Nanobody edits at a helical surface of Enterovibrio cytochrome c

The binder covers a helical surface of cytochrome c from Enterovibrio, where acidic side chains lie among leucines, valines, alanines and glycines. It is a nanobody (VHH) of 125 residues with three binding loops, CDR1, CDR2 and CDR3. All structures and outcomes here come from computation, and no affinity has been measured.

Target sequence: MIKTTSFVSLSVAALLSVSAATASDFSSQVDARQSSFLSMADNLRQMKKLEDGSDSDWEQIKTLALENAKIMSELPVMFPEGSAQGSKSKDAVWSKWDKFESGLVSLGGEFDVMALAADEQNAKALKSAMKTADRSCKSCHRAFRAKW

Starting nanobody: QVQLVESGGGLVQAGGSLRLSCAASGRISRFLIMGWFRQAPGKEREFVAAIFYSGVLTYYADSVKGRFTISRDNAKNTVYLQMNSLKPEDTAVYYCAASDKAPSTSLEYFEPDYWGQGTQVTVSS

Predicted starting complex, target first:
Amino acid sequence: MIKTTSFVSLSVAALLSVSAATASDFSSQVDARQSSFLSMADNLRQMKKLEDGSDSDWEQIKTLALENAKIMSELPVMFPEGSAQGSKSKDAVWSKWDKFESGLVSLGGEFDVMALAADEQNAKALKSAMKTADRSCKSCHRAFRAKW
Amino acid sequence: QVQLVESGGGLVQAGGSLRLSCAASGRISRFLIMGWFRQAPGKEREFVAAIFYSGVLTYYADSVKGRFTISRDNAKNTVYLQMNSLKPEDTAVYYCAASDKAPSTSLEYFEPDYWGQGTQVTVSS
């Protein structure tokens, strides 16, 4: 006896596979960069709180600064061309890519400065680097983030 | 006083490899940026590579990209230059260099405050 319903089952499975593939365009890259910026901001906020702390806080400040340097180095691959859809990123990110990437690299360099300052227990250098990082964050938002 | 001491130079045939080391010591031995410059006879000293304290931010001259790798070991206050696929035009005195602060103009510019004595690298054809 021939089962005629077998072809219908295969067609439904194929359709489900296609639907699953289309749900993963750039949403994972958009989520990754948003998470990365939140982690960087949280780490910077923690470092500022610890700046007023004891000598034991210097090692934690160094750890958080090194984490942020790594986060900044990984960010450029999370901005593929065409991923502005469904995000707060302006099209200027990609039309002025060299300036945008340079800004991310420069901010990563400030976290390197913070890590060395913490290793040397140099509160003045640490505070100065934090102030420079804050200015870089504001400048980058004005240039590359959609107004809200 | 600050000392940067290079080692690992020598004579190698084209296509070969060398690894340069530079150990920092003295009053200041931890640097934000460490790197390498080189000077061939009759030419200006030129930038080769630089690496920041974290080790994740690096810069290379176009002439060495893909062939040279810079790294650092902060526990030893040492920077390394792994030089692969060496060419006769890589022949130069290689200088270790360091800075304890970011450049005033751009992070792509390495503005050294401290220099080593140099080590000769000779690549024969």

Numbering is sequential along each chain and follows no antibody scheme. Each step edits the parent, meaning the best design so far, and is compared with it.

Step 1 changes Tyr53 to Gln and Tyr59 to Trp, both in CDR2, and predicted binding is greatly reduced. In the parent, Tyr53 lies against target Lys62, Leu66, Ala115, Leu116 and Asp119, and hydrogen bonds to Asp119 and, through its backbone, to Asp112. Tyr59 only grazes target Val105. The variant cannot be placed reliably, so its contacts are unknown, though losing the broad ring at 53 is a plausible cause.

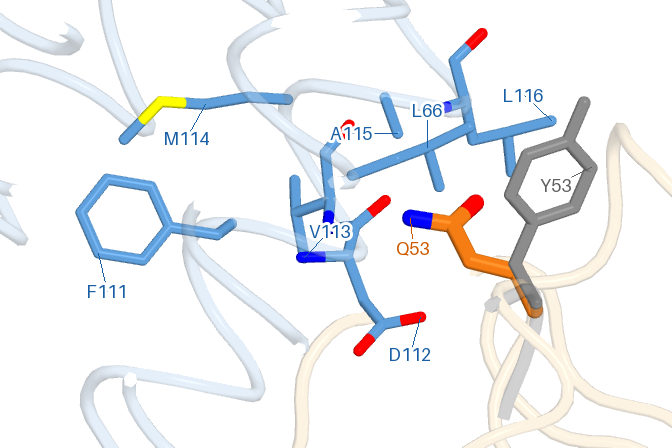
Tyr53 to Gln on the parent's pose near target Leu66, Asp112 and Leu116, with the old side chain gray, the new one orange and target residues blue. Throughout, dashed lines are the polar contacts of just the one model drawn; the description keeps to bonds found in a majority of the models.

In step 2, Tyr53 to Thr with Leu107 to Tyr sends computed binding sharply down. The parent's Leu107, in CDR3, rests on target Ser106. No dependable pose emerges for the variant. Threonine is probably too short to cover the tyrosine's patch, and the added bulk at 107 may also matter.

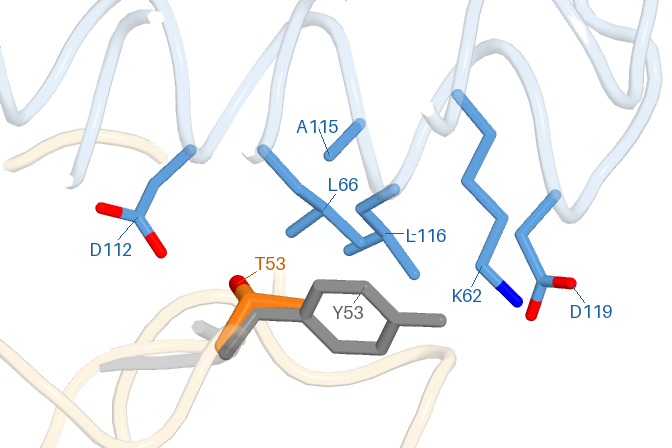
Tyr53 to Thr, overlaid on the parent's pose near target Leu66, Leu116 and Asp119.

Step 3, Tyr53 to Arg with Lys101 to Arg, is predicted to be very harmful. Lys101 in CDR3 has no consistent target contact, which points suspicion at position 53. Arginine could in principle pair with target Asp119, but the binder finds no settled position, suggesting that a flexible, charged chain cannot replace the ring.

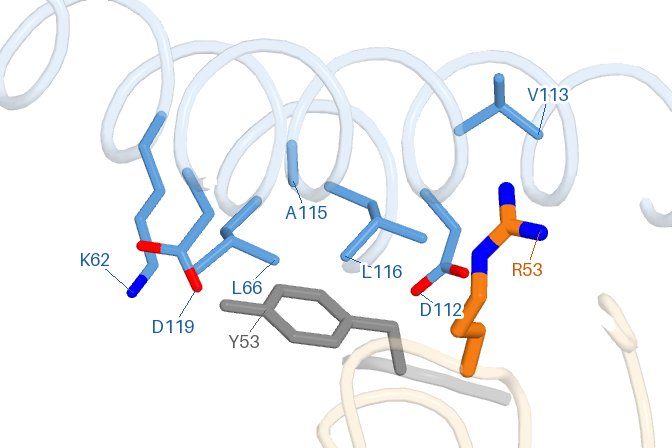
Tyr53 to Arg among target Lys62, Asp112, Leu116 and Asp119.

Step 4 combines Leu32 to Arg with Tyr53 to Arg and is predicted to diminish binding severely. Leu32 in CDR1 sits against target Asp112 and Val113 in the parent. The variant's placement is uncertain, and extra positive charge near the aspartates seems a poor trade for two packing side chains.

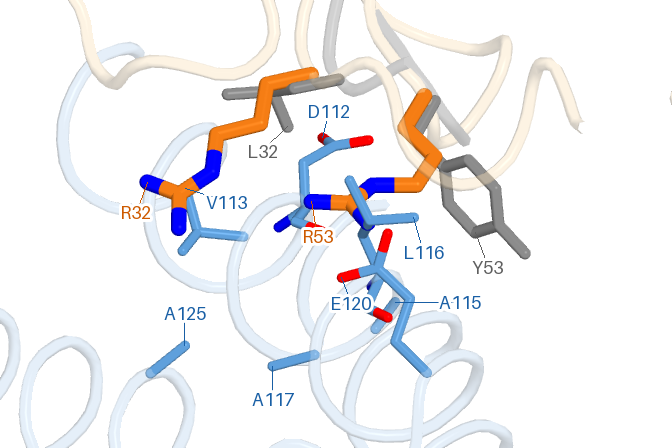
Leu32 to Arg and Tyr53 to Arg on the parent's pose, near target Asp112, Val113 and Leu116.

With Tyr53 to Ile and Ser54 to Ala in step 5, computed binding drops steeply. Ser54 in CDR2 hydrogen bonds to target Asp112 through both backbone and side chain. These edits remove the hydroxyls that meet Asp112 and Asp119, which may explain why no clear pose results.

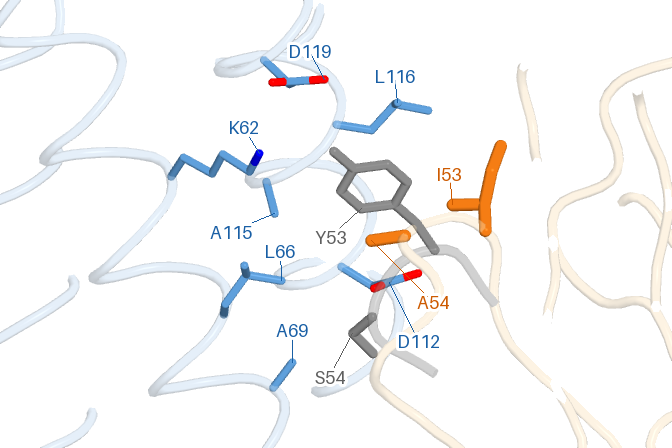
Tyr53 to Ile and Ser54 to Ala beside target Leu66, Asp112 and Asp119.

Step 6 takes Arg30 to Ser and Ser54 to Gly, and predicted binding is much reduced. Arg30 in CDR1 forms a salt bridge with target Asp119, which serine cannot do, while glycine lacks a hydroxyl for Asp112 and may loosen the loop. Without a trustworthy structure, either explanation stays open.

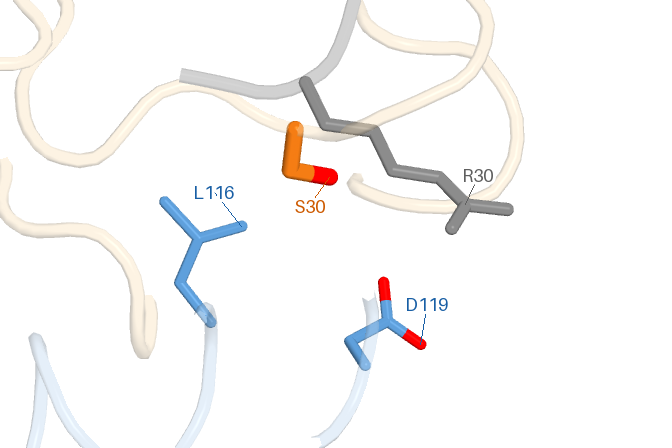
Arg30 to Ser on the parent's pose, beside target Leu116 and Asp119.

Step 7 changes Ser54 to Thr and Tyr59 to Leu and is predicted to boost binding greatly. Thr54 keeps the hydrogen bonds to target Asp112 and adds packing against Leu66, plausibly through its extra methyl group. Leu59 makes no lasting contact. The binder also shifts: Arg30 gains target Leu116 but loses its salt bridge, Tyr53 leaves target Lys62, and Val56 leaves target Ser73. Thr54 looks the likelier contributor, though neither edit is tested alone. Both carry forward in the new parent.

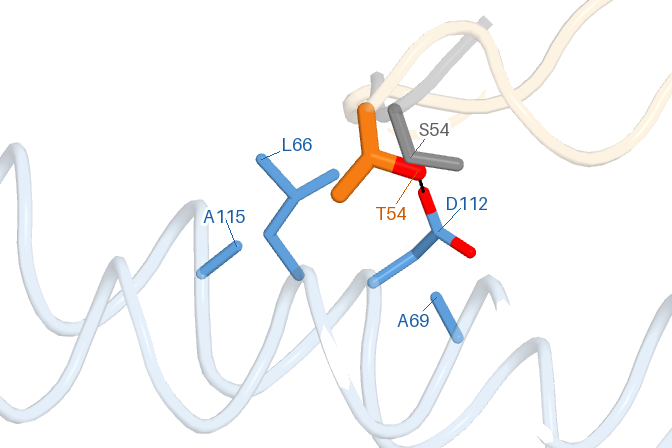
Ser54 to Thr among target Leu66, Ala69, Asp112 and Ala115.

In step 8, Arg30 to Phe and Leu32 to Arg are predicted to be strongly harmful. The parent's Arg30 now touches target Leu116 and hydrogen bonds to the backbone of Asp119, a bond that a phenyl ring cannot supply. Arg32 would put a charge where leucine meets target Val113. Both are possible causes, as the variant has no reliable pose.

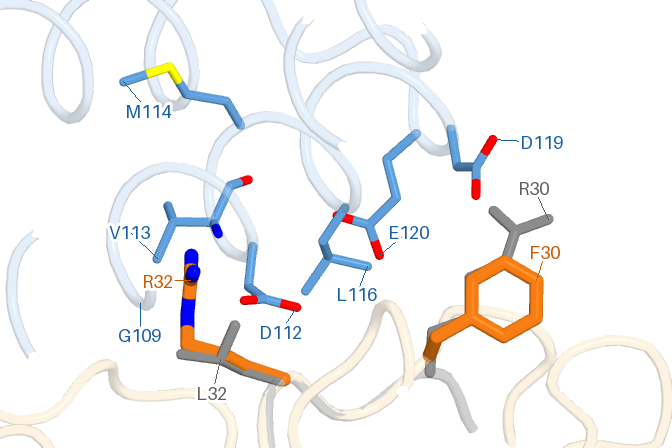
Arg30 to Phe and Leu32 to Arg on the parent's pose, near target Val113, Leu116 and Asp119.

Step 9 changes Arg30 to Asn and Thr54 to Ser, and computed binding goes far down. The binder moves, so that Asn30 hydrogen bonds to the backbone of target Ser73. Ser54 keeps its side-chain bond to target Asp112 but loses the backbone bond and the packing on Leu66. Binder Tyr53, Val56 and Leu57 lose their packing on target Asp119, Ala69 and Val105, respectively. This fits a role for the threonine methyl, although the edit at 30 could also be responsible.

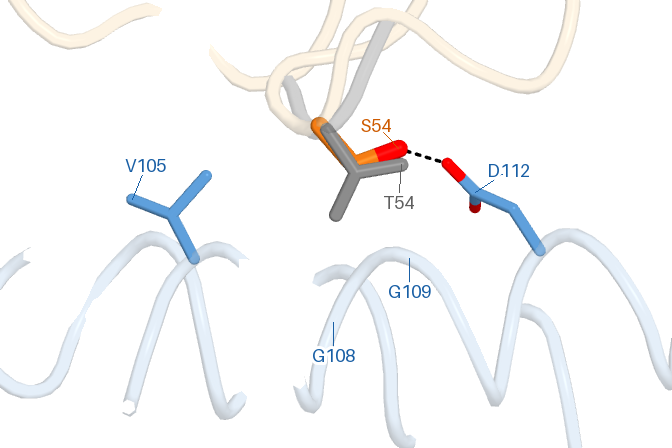
Thr54 to Ser near target Val105, Gly108, Gly109 and Asp112, with the parent laid onto the new pose.

Phe52 to Asn and Ala102 to Leu, in step 10, leave predicted binding far lower. Phe52 in CDR2 covers target Gly109 and Asp112, whereas Ala102 in CDR3 just brushes target Glu110 and Val113. The new contacts cannot be established. Small, polar asparagine may leave the helix uncovered, or leucine may crowd it.

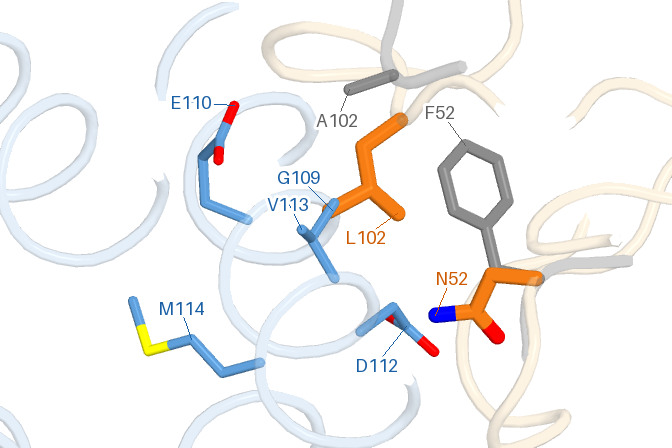
Phe52 to Asn and Ala102 to Leu on the parent's pose, by target Gly109, Glu110, Asp112 and Val113.

Step 11 pairs Tyr53 to Lys with Ser106 to Thr and is predicted to diminish binding sharply. The binder's Ser106, in CDR3, hardly reaches target Ser102, so the loss of tyrosine packing on target Ala115, Leu116 and Asp119 is the more likely cause. No convincing complex is modelled.

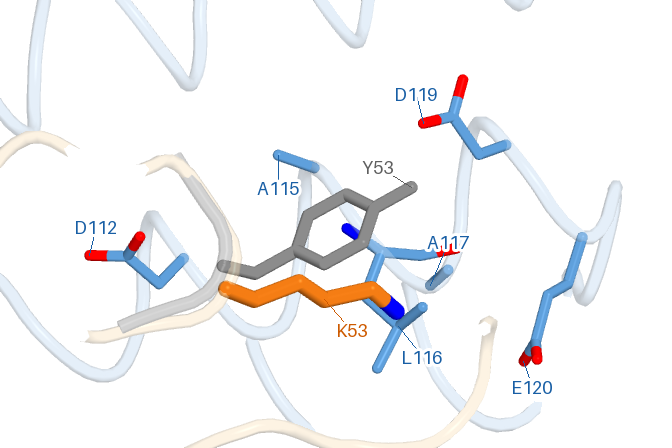
Tyr53 to Lys on the parent's pose, near target Ala115, Leu116 and Asp119.

Step 12 changes Phe52 to Leu and Val56 to Phe, both in CDR2, and predicted binding is improved. Leu52 stays against target Asp112 but gives up Gly109, and Phe56 lies on target Ala69 and Lys70, as valine does. Elsewhere, Arg30 gains packing on target Asp119, and Thr54 on target Ala69. The larger ring at 56 may cover the alanine and the lysine's hydrocarbon stem more fully, but the edits cannot be credited separately. This variant becomes the parent.

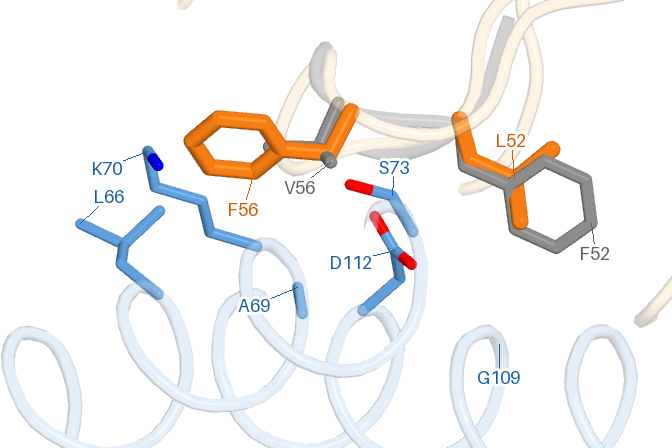
Phe52 to Leu and Val56 to Phe with target Ala69, Lys70, Gly109 and Asp112.

In step 13, Phe31 to Val with Leu57 to Phe makes computed binding go down. Position 31 in CDR1 skims target Leu116 before and after. Leu57 in CDR2 rests on target Gly108, while Phe57 also reaches Ala69, Met72, Ser73 and Val105 as the pose shifts. The wider contact does not explain the decline, and shows that touching more residues need not help.

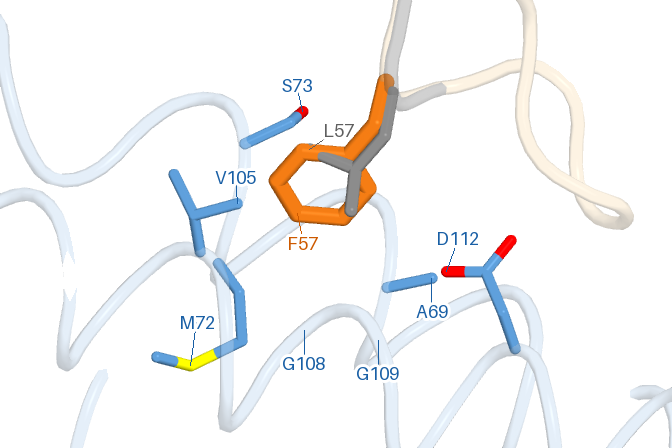
Leu57 to Phe among target Ala69, Met72, Ser73, Val105 and Gly108.

Step 14, Tyr53 to Met with Phe56 to Tyr, is predicted to be highly harmful. Methionine is hydrophobic but cannot reproduce the tyrosine's hydrogen bond to target Asp119, and Tyr56 adds a hydroxyl to the ring that covers target Ala69 and Lys70. The modelled placement is too uncertain to say which matters.

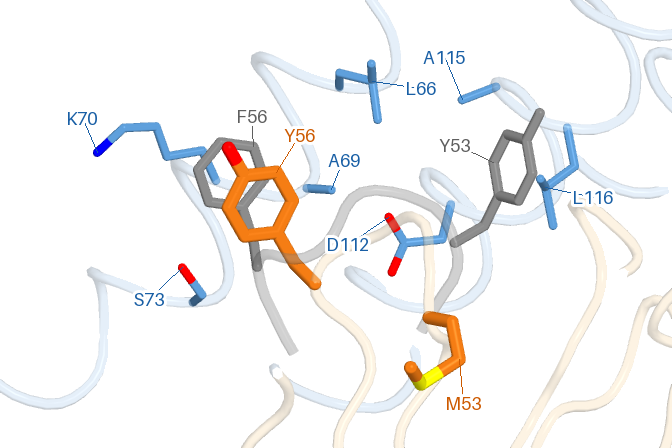
Tyr53 to Met and Phe56 to Tyr near target Ala69, Lys70, Ala115 and Leu116.

Step 15 makes the edits Phe31 to Val and Tyr53 to Trp, and predicted binding is heavily reduced. Phe31 has only a glancing contact with target Leu116. Tryptophan keeps an aromatic surface at 53 but is larger and lacks the hydroxyl that meets target Asp119. No pose is well supported, suggesting that aromatic character alone is insufficient.

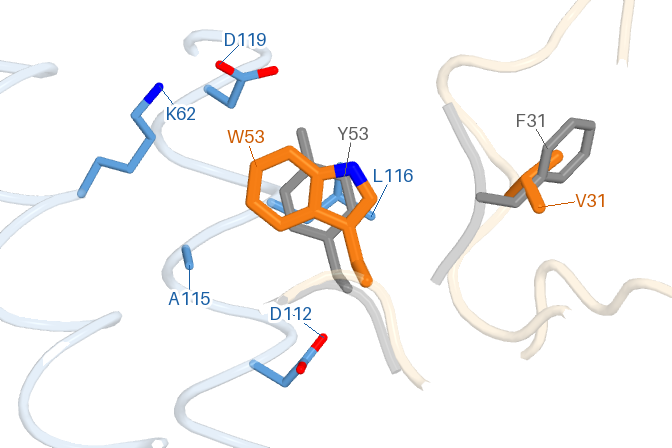
Phe31 to Val and Tyr53 to Trp near target Ala115, Leu116 and Asp119.

With Arg30 to Tyr and Thr54 to Lys in step 16, computed binding falls a long way. The parent's Arg30 lies along target Leu116 and Asp119, and Thr54 fits among target Leu66, Ala69 and Asp112. Lysine may be too long for that space despite its complementary charge, though there is no firm pose to confirm this.

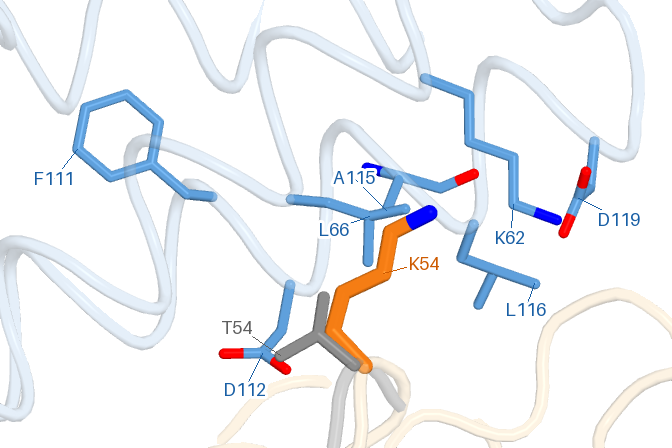
Thr54 to Lys on the parent's pose, near target Leu66, Asp112 and Ala115.

The best design overall comes from step 12, with predicted binding greatly improved over the start. It carries Phe52 to Leu, Ser54 to Thr, Val56 to Phe and Tyr59 to Leu, and its interface is modelled with confidence.

Final nanobody: QVQLVESGGGLVQAGGSLRLSCAASGRISRFLIMGWFRQAPGKEREFVAAILYTGFLTLYADSVKGRFTISRDNAKNTVYLQMNSLKPEDTAVYYCAASDKAPSTSLEYFEPDYWGQGTQVTVSS

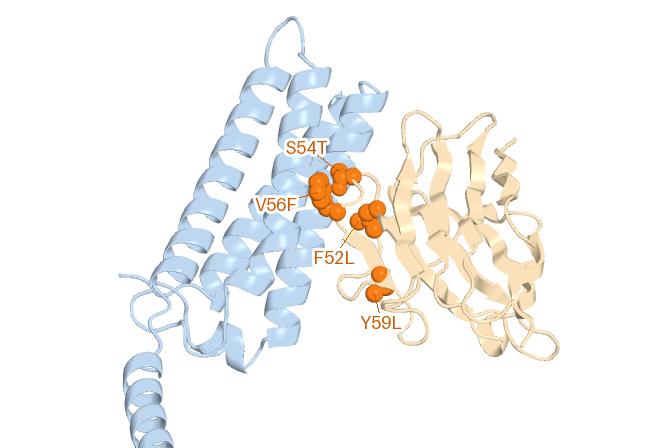
The whole final complex, with the target pale blue, the binder pale orange and side chains that differ from the start as orange spheres.

On this target, the predictions favor an interface led by CDR2 that offers hydroxyls to Asp112 and Asp119 while covering the nonpolar residues around them. At binder position 53 they favor tyrosine, which bonds to target Asp119 and lies over Ala115 and Leu116. At 54 they favor threonine, which bonds to target Asp112 and packs against Leu66 and Ala69. Hydrophobic side chains surround this pair: Leu32 on target Asp112 and Val113, Leu52 on Asp112, Phe56 on Ala69 and Lys70, Leu57 on Gly108, and Leu107 on Val105. Arg30 extends the contact along target Leu116 and Asp119.

The predictions disfavor every variant that replaces Tyr53 or Arg30, removes the hydroxyl at 54, or adds positive charge at 32, 53 or 54, as well as the one that enlarges Leu57. Because all edits come in pairs, these preferences for single positions remain inferences.